Side-chain swaps in a minibinder against a Leptospira ligase family protein

The starting design was a helical, 64-residue minibinder aimed at a biotin/lipoate A/B protein ligase family protein from Leptospira. All structures and binding effects described here were computed, not measured.

Target sequence: MRTFILDQKSIRTPYYNLALEEALAVQLVSGGYSGGVRFWEGPRSIIMGLSEKPELSAGEENRESFLTEFQKRRIPKKPSATDPVYLARRASGGGTVVHEPGWNLNFSLFVSLEAKPELYPVANSYNIFLGLISSALNRQGLKTKCKGKSDLALELSPDVWKKISGNAQFRKKNCIVQHGTLILDPRLIPLVSDLLPHPPEEPEYRKGRTHEEFVTSLPTSFSPGKFKQDLSLLFADYLGVEILGTETDPSFFRNVRKAADRLFQEKYSDLGYILGE

Starting binder sequence: MSDEEFARAVDRVLRRLAREDIEAYIELRRLANDALVADDDEYEENIEEIRAFMSEHGFGGFLR

Here is the predicted structure of the unmutated complex.
Amino acid sequence: MRTFILDQKSIRTPYYNLALEEALAVQLVSGGYSGGVRFWEGPRSIIMGLSEKPELSAGEENRESFLTEFQKRRIPKKPSATDPVYLARRASGGGTVVHEPGWNLNFSLFVSLEAKPELYPVANSYNIFLGLISSALNRQGLKTKCKGKSDLALELSPDVWKKISGNAQFRKKNCIVQHGTLILDPRLIPLVSDLLPHPPEEPEYRKGRTHEEFVTSLPTSFSPGKFKQDLSLLFADYLGVEILGTETDPSFFRNVRKAADRLFQEKYSDLGYILGE
Amino acid sequence: MSDEEFARAVDRVLRRLAREDIEAYIELRRLANDALVADDDEYEENIEEIRAFMSEHGFGGFLR
């Protein structure tokens, strides 16, 4: 069974990162792959869910700054320190998230629905994927549980649980992708409040708590490197292989690059898609 | 060295590291896959990272 692991060193703009993710998804099954995992980071960005309105979710100031820069200049694949905060739209539903390099870790889990048909029911797929992520965190002594449909919350003390991971998913070409974030740095929490005009969409279990009362970062003892190793081994076991990505298939990755370039140019960097127009 | 010859050399080292040093295996797999999804602007830099990694771990001889 063919599998992949990608742990990207290079930080790309969200437009290329999202294009690459969808490209991996649409190529997975036809490429003879059963699954894969990707770890990645983005530059400072506001990432809207598929159905969100930019003036409401990101705010008019961020929308205007983005447009002022990118109406006249091509959206780049590589970030620049002089660019405004990036505004992008992902392929999955749900609320707006903020990326900041070093302050959050992004992950994407890819599975063939032909290989794992038990993932067809949405609730079952969330239980399985969040279970794998929670198990990886538990290997560093971090007790977590699912909250709502798609969140992981960390136990800080008895009866005190705060969100440390939001997740969403999409499905393309019989591949399911669950992608999410881990909050690594507590500075991300006030950054979200400073950048966004309103709190991101909130599940009922939040119960009116402030952002700081609802969300926390992982402790400084948390090792992202160990998490990547542990999640990759747990995911390999779920897929029925000893280790992910033991063989290179250059033709698969050439096809992924072609699809990513097309998706970048035609969808993710398209102002009409980003702005919902 | 062709892209196919380079990929085969890296795969031989990966198979060896998977048995001998799982941390080195994961790091080399990450570098190799990062290069495979890189666009043309980044590819040569990514290849040089792989060469450096293999040299540092005693596998420079797999690269002509």

The binder's second helix lay along the target strand spanning Ile5 to Asp7 and reached target Tyr16, Leu20, Phe253 and Arg257. Its first helix met target Thr248 and Arg254, while binder Glu42 and Glu49 paired with target Arg12 and Lys9, respectively. Each variant was made from the best design so far, called the baseline.

1. What p.Glu4Pro/p.Asp11Glu/p.Glu23Lys did to predicted binding was leave it about as it was. In the first helix, Pro4 gave up a salt bridge to target Arg254, and Glu11 only grazed target Thr248, to which Asp11 had hydrogen-bonded. Lys23, in the second helix, brushed target Gln229. The contacts did not explain why these losses were tolerated. The baseline stayed.

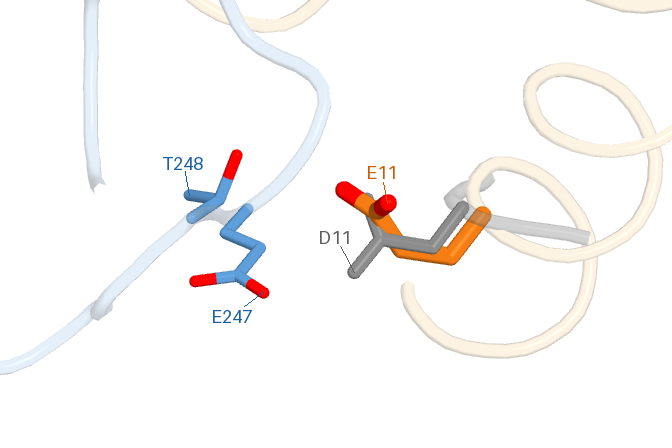
The p.Asp11Glu swap near target Glu247 and Thr248, with the old side chain gray, the new one orange and target residues blue. Throughout, dashed lines are the polar contacts of just the one model drawn; the text goes by what most predictions agree on, which may be fewer bonds.

2. The binder bearing p.Asn33Leu was predicted to stick to the target worse than the baseline. From the second helix, Asn33 had hydrogen-bonded to the backbone of target Ile5 and packed against Leu6. The variant could not be placed reliably, perhaps because leucine has no polar group to offer that strand. The swap was dropped.

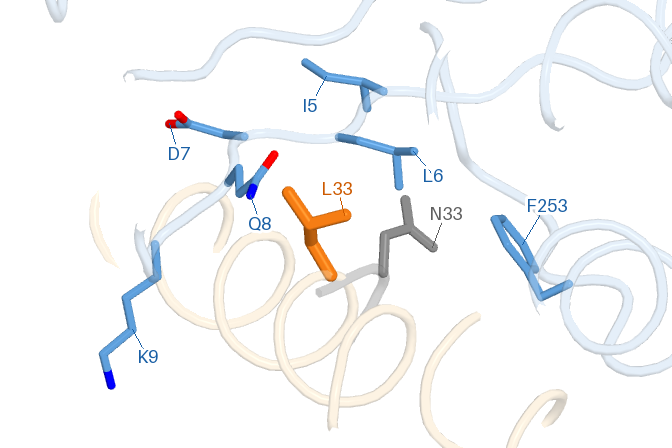
The p.Asn33Leu swap with target Ile5 to Lys9 and Phe253.

3. The computed affinity conferred by p.Val37Lys trailed that of the baseline. Val37, late in the second helix, had rested against target Leu20 and made a backbone hydrogen bond to target Tyr16. No dependable pose emerged with lysine, whose long, charged side chain probably suited this hydrophobic spot poorly. Valine was retained.

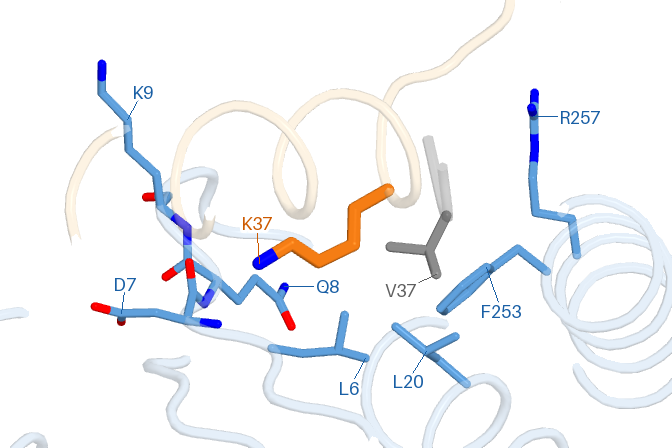
The p.Val37Lys swap with target Leu6, Leu20, Phe253 and Arg257.

4. The p.Arg29Ser swap left predicted binding roughly unchanged. Arg29, in the second helix, had packed against target Ile5 and Gly245 and hydrogen-bonded to the Gly245 backbone and Thr248. The result suggested that these contacts were dispensable, although the variant's placement was uncertain. The baseline stood.

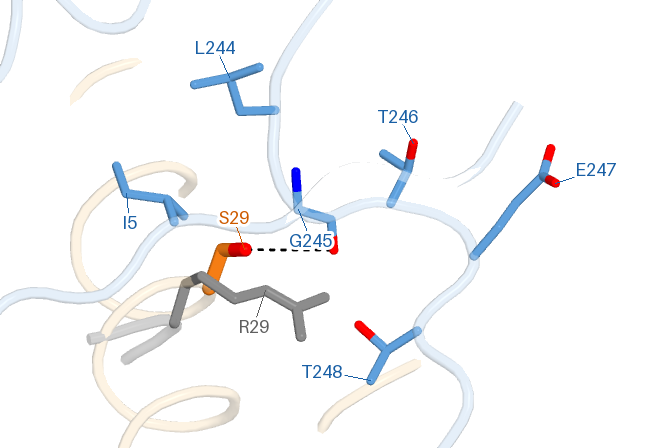
The p.Arg29Ser swap with target Ile5 and Leu244 to Thr248.

5. The binder bearing p.Glu4Pro/p.Leu36Ile/p.Glu42Arg was expected to hold the target less well than the baseline. Besides Glu4's salt bridge, the swaps affected second-helix Leu36, which had packed against target Thr248 and Phe253, and loop residue Glu42, which had paired with target Arg12. An arginine facing Arg12 could have been repelled, but with no reliable pose and simultaneous swaps, the cause remained open. None was kept.

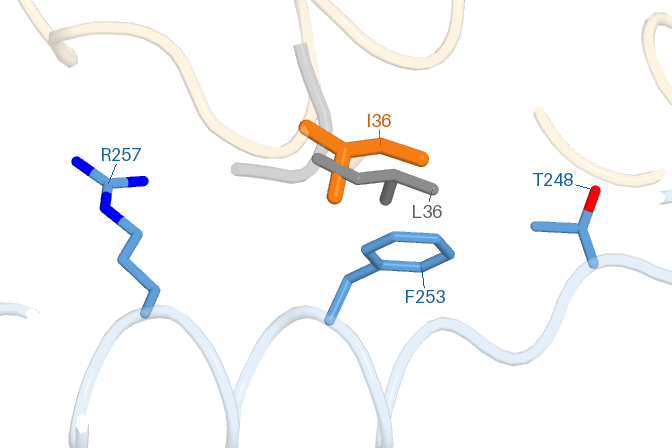
The p.Leu36Ile swap with target Thr248, Phe253 and Arg257.

6. The modelled affinity conferred by p.Asp34Ala/p.Leu36Tyr/p.Glu42Gln fell short of the baseline's. Asp34, in the second helix, had only skimmed target Gln8 to Ser10. Tyrosine may have been too bulky beside target Phe253, and glutamine removed the charge that had paired with target Arg12. The pose was uncertain and no swap was isolated. The variant was set aside.

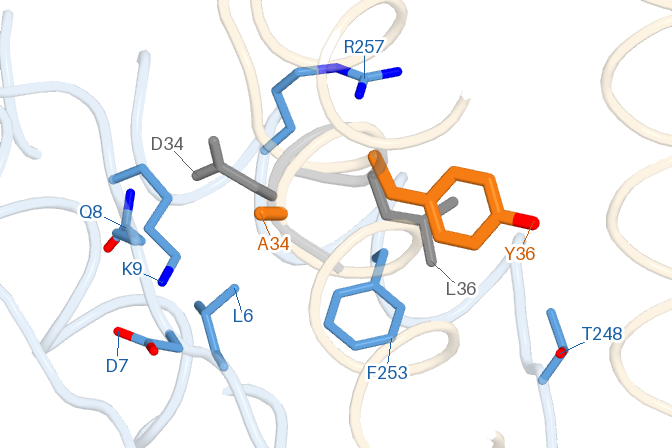
The p.Leu36Tyr and p.Asp34Ala swaps with target Leu6 to Lys9, Thr248, Phe253 and Arg257.

7. What p.Arg30Gln did to predicted binding was strengthen it greatly. Arg30, in the second helix, had formed a salt bridge with target Asp7 but also held its positive charge near target Lys9. Neutral Gln30 hydrogen-bonded to Asp7 and still packed against both, presumably escaping the repulsion. Elsewhere, binder Asp3 and Glu4 gained packing against target Pro250, and Asp3 paired with target Arg254, while binder Tyr25 lost contacts with target Ile243 and Leu244. This variant became the baseline.

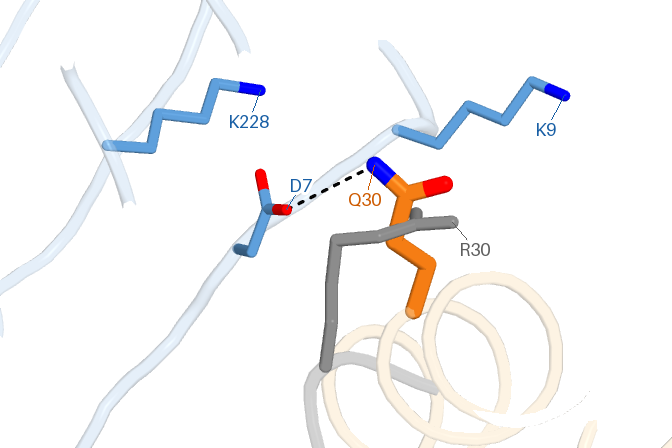
The p.Arg30Gln swap with target Asp7, Lys9 and Lys228.

8. The binder bearing p.Arg29Glu was predicted to stick far worse than the baseline. By then Arg29 made only glancing contact with target Ile5, and the variant had no trustworthy pose. Since serine had been tolerated earlier, the likelier problem was the new negative charge near target Asp7, rather than the missing arginine. Arg29 stayed.

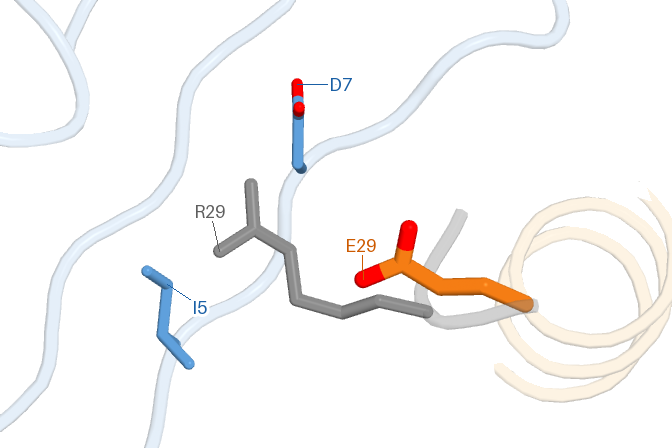
The p.Arg29Glu swap with target Ile5 and Asp7.

9. The computed affinity conferred by p.Asn33Lys lagged far behind the baseline's. Asn33 had been hydrogen-bonding to the backbone of both target Ile5 and Asp7, and the variant could not be positioned with confidence. Together with the leucine result, this suggested that the strand needed a compact amide able to both donate and accept hydrogen bonds. Asparagine was retained.

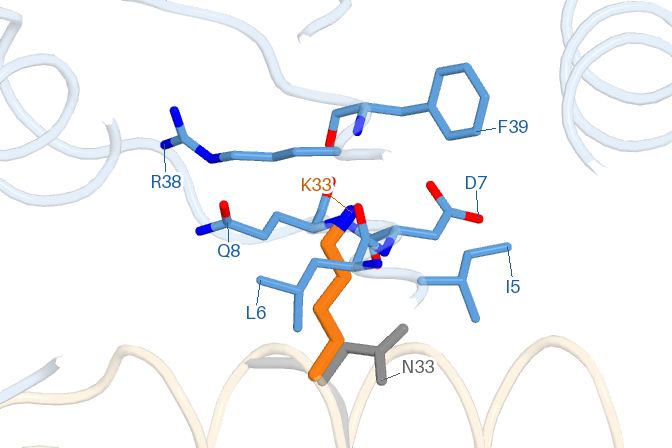
The p.Asn33Lys variant laid onto the earlier design's pose, with target Ile5 to Gln8, Arg38 and Phe39.

10. The p.Asp39Ser swap strengthened predicted binding. Asp39, in the loop after the second helix, had packed against target Tyr16 and Lys77 and formed a salt bridge with the latter. Ser39 lost that bridge, kept the packing and added a backbone hydrogen bond to Tyr16. The smaller residue may have let the loop settle better, even though binder Asp40 now approached the like-charged target Asp261. The swap was carried forward.

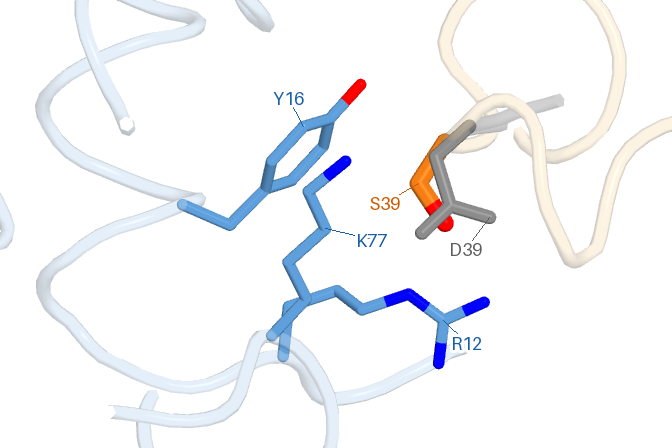
The p.Asp39Ser swap with target Arg12, Tyr16 and Lys77.

11. The binder bearing p.Glu4Asp/p.Asp40Glu/p.Ile50Val was expected to grip the target better than the baseline. Loop residue Glu40 gained a backbone hydrogen bond with target Asp261, though their like charges remained close. Asp4 lost the salt bridge to target Arg254 and most of its contact with Pro250. Position 50, in the third helix, had no steady target contact before or after. No single swap could be credited, and all three entered the baseline.

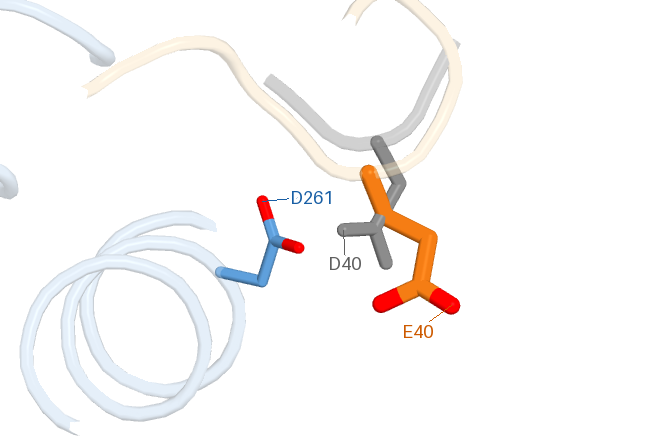
The p.Asp40Glu swap with target Asp261.

12. The predicted affinity conferred by p.Asp3Glu about equalled that of the baseline. Early in the first helix, the longer Glu3 kept the salt bridge to target Arg254 and added one to Arg257, but no longer packed against Pro250. These effects may have cancelled out. Asp3 stayed.

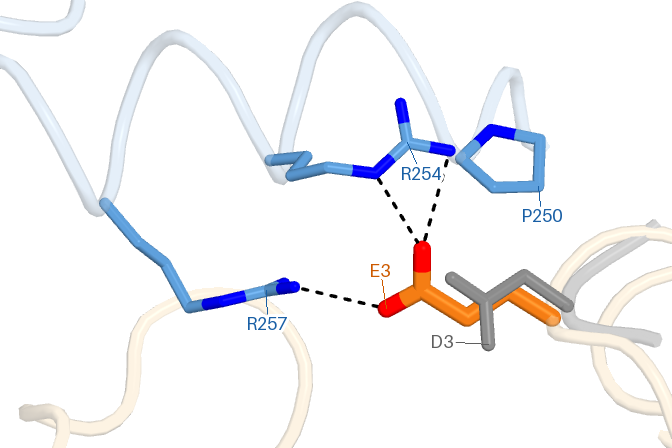
The p.Asp3Glu swap with target Pro250, Arg254 and Arg257.

13. What p.Ala35Leu did to modelled binding was weaken it. Either residue at this second-helix position only brushed target Arg257. Elsewhere, binder Ala7 lost its packing against target Pro250 and binder Asp11 its hydrogen bond to the target Thr248 backbone, while binder Glu45 paired with target Lys78. The extra bulk may have nudged the first helix. The swap was dropped.

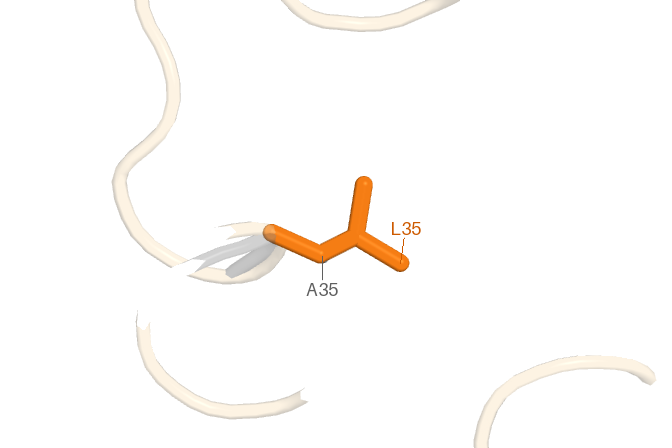
The p.Ala35Leu swap, with no target residue close enough to be drawn.

14. The binder bearing p.Asp3Glu/p.Ala32Met/p.Ala35Leu was predicted to stick about as well as the baseline. Glu3 again paired with target Arg254 and Arg257, while second-helix Met32 and Leu35 only grazed target Thr248 and Arg257. Binder Arg29 lost a salt bridge to target Asp7, and Glu40 its hydrogen bond to target Asp261. The other swaps apparently offset the cost of Leu35, though the contacts did not show how. The baseline stood.

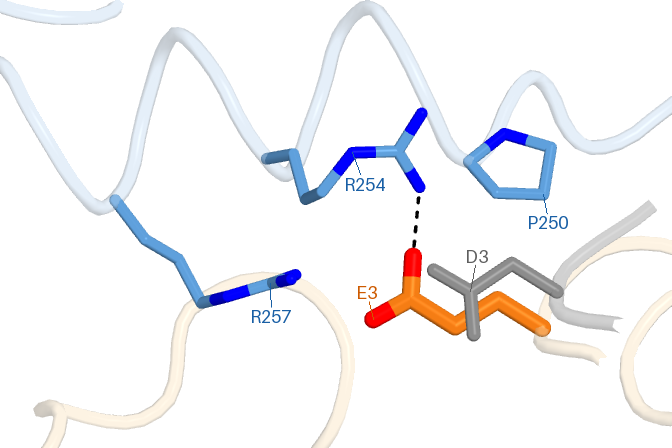
The p.Asp3Glu swap in this variant, with target Pro250, Arg254 and Arg257.

15. The computed affinity conferred by p.Asp41Tyr trailed that of the baseline. Both residues at this loop position made only slight contact with target Lys77, so the contacts offered no explanation. Losing a negative charge near a basic patch was one possibility. Asp41 stayed.

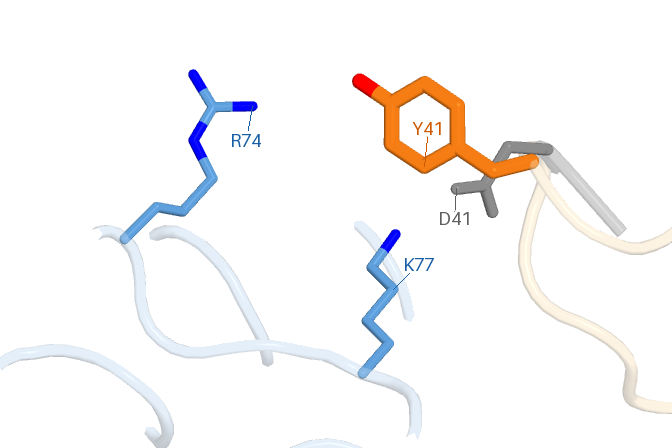
The p.Asp41Tyr swap with target Arg74 and Lys77.

The best design overall was variant 11, carrying p.Glu4Asp/p.Arg30Gln/p.Asp39Ser/p.Asp40Glu/p.Ile50Val. It was predicted to bind far better than the starting design, with a confidently modelled interface.

Final binder sequence: MSDDEFARAVDRVLRRLAREDIEAYIELRQLANDALVASEDEYEENIEEVRAFMSEHGFGGFLR

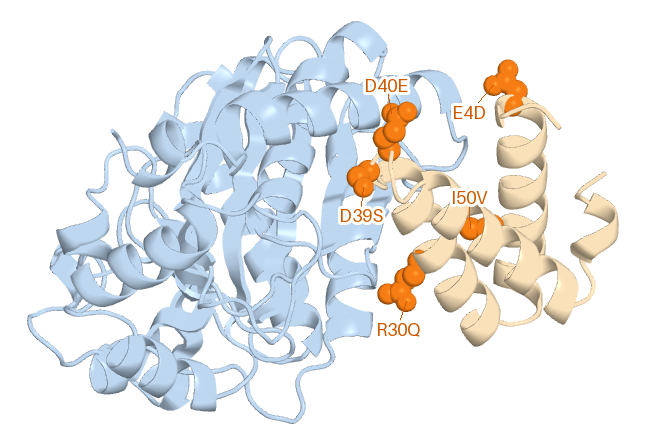
The whole final complex, with the target pale blue, the binder pale orange and side chains that differ from the start shown as orange spheres.

The predictions favored an interface centered on the binder's second helix. Its polar side called for neutral amides: Gln30 between the opposite charges of target Asp7 and Lys9, and Asn33 against the strand backbone. Its hydrophobic side used Val37 against target Leu6, Leu20 and Phe253, and Leu36 against target Thr248 and Phe253, although Leu36 was never varied alone. In the loop, small, neutral Ser39 suited target Tyr16. Acidic residues faced the basic flanks, with aspartate or glutamate at binder position 3 near target Arg254, and Glu42, also never varied alone, near target Arg12 and Lys78. The predictions argued against glutamate at binder position 29, arginine at 30, leucine or lysine at 33, leucine on its own at 35, lysine at 37 and tyrosine at 41.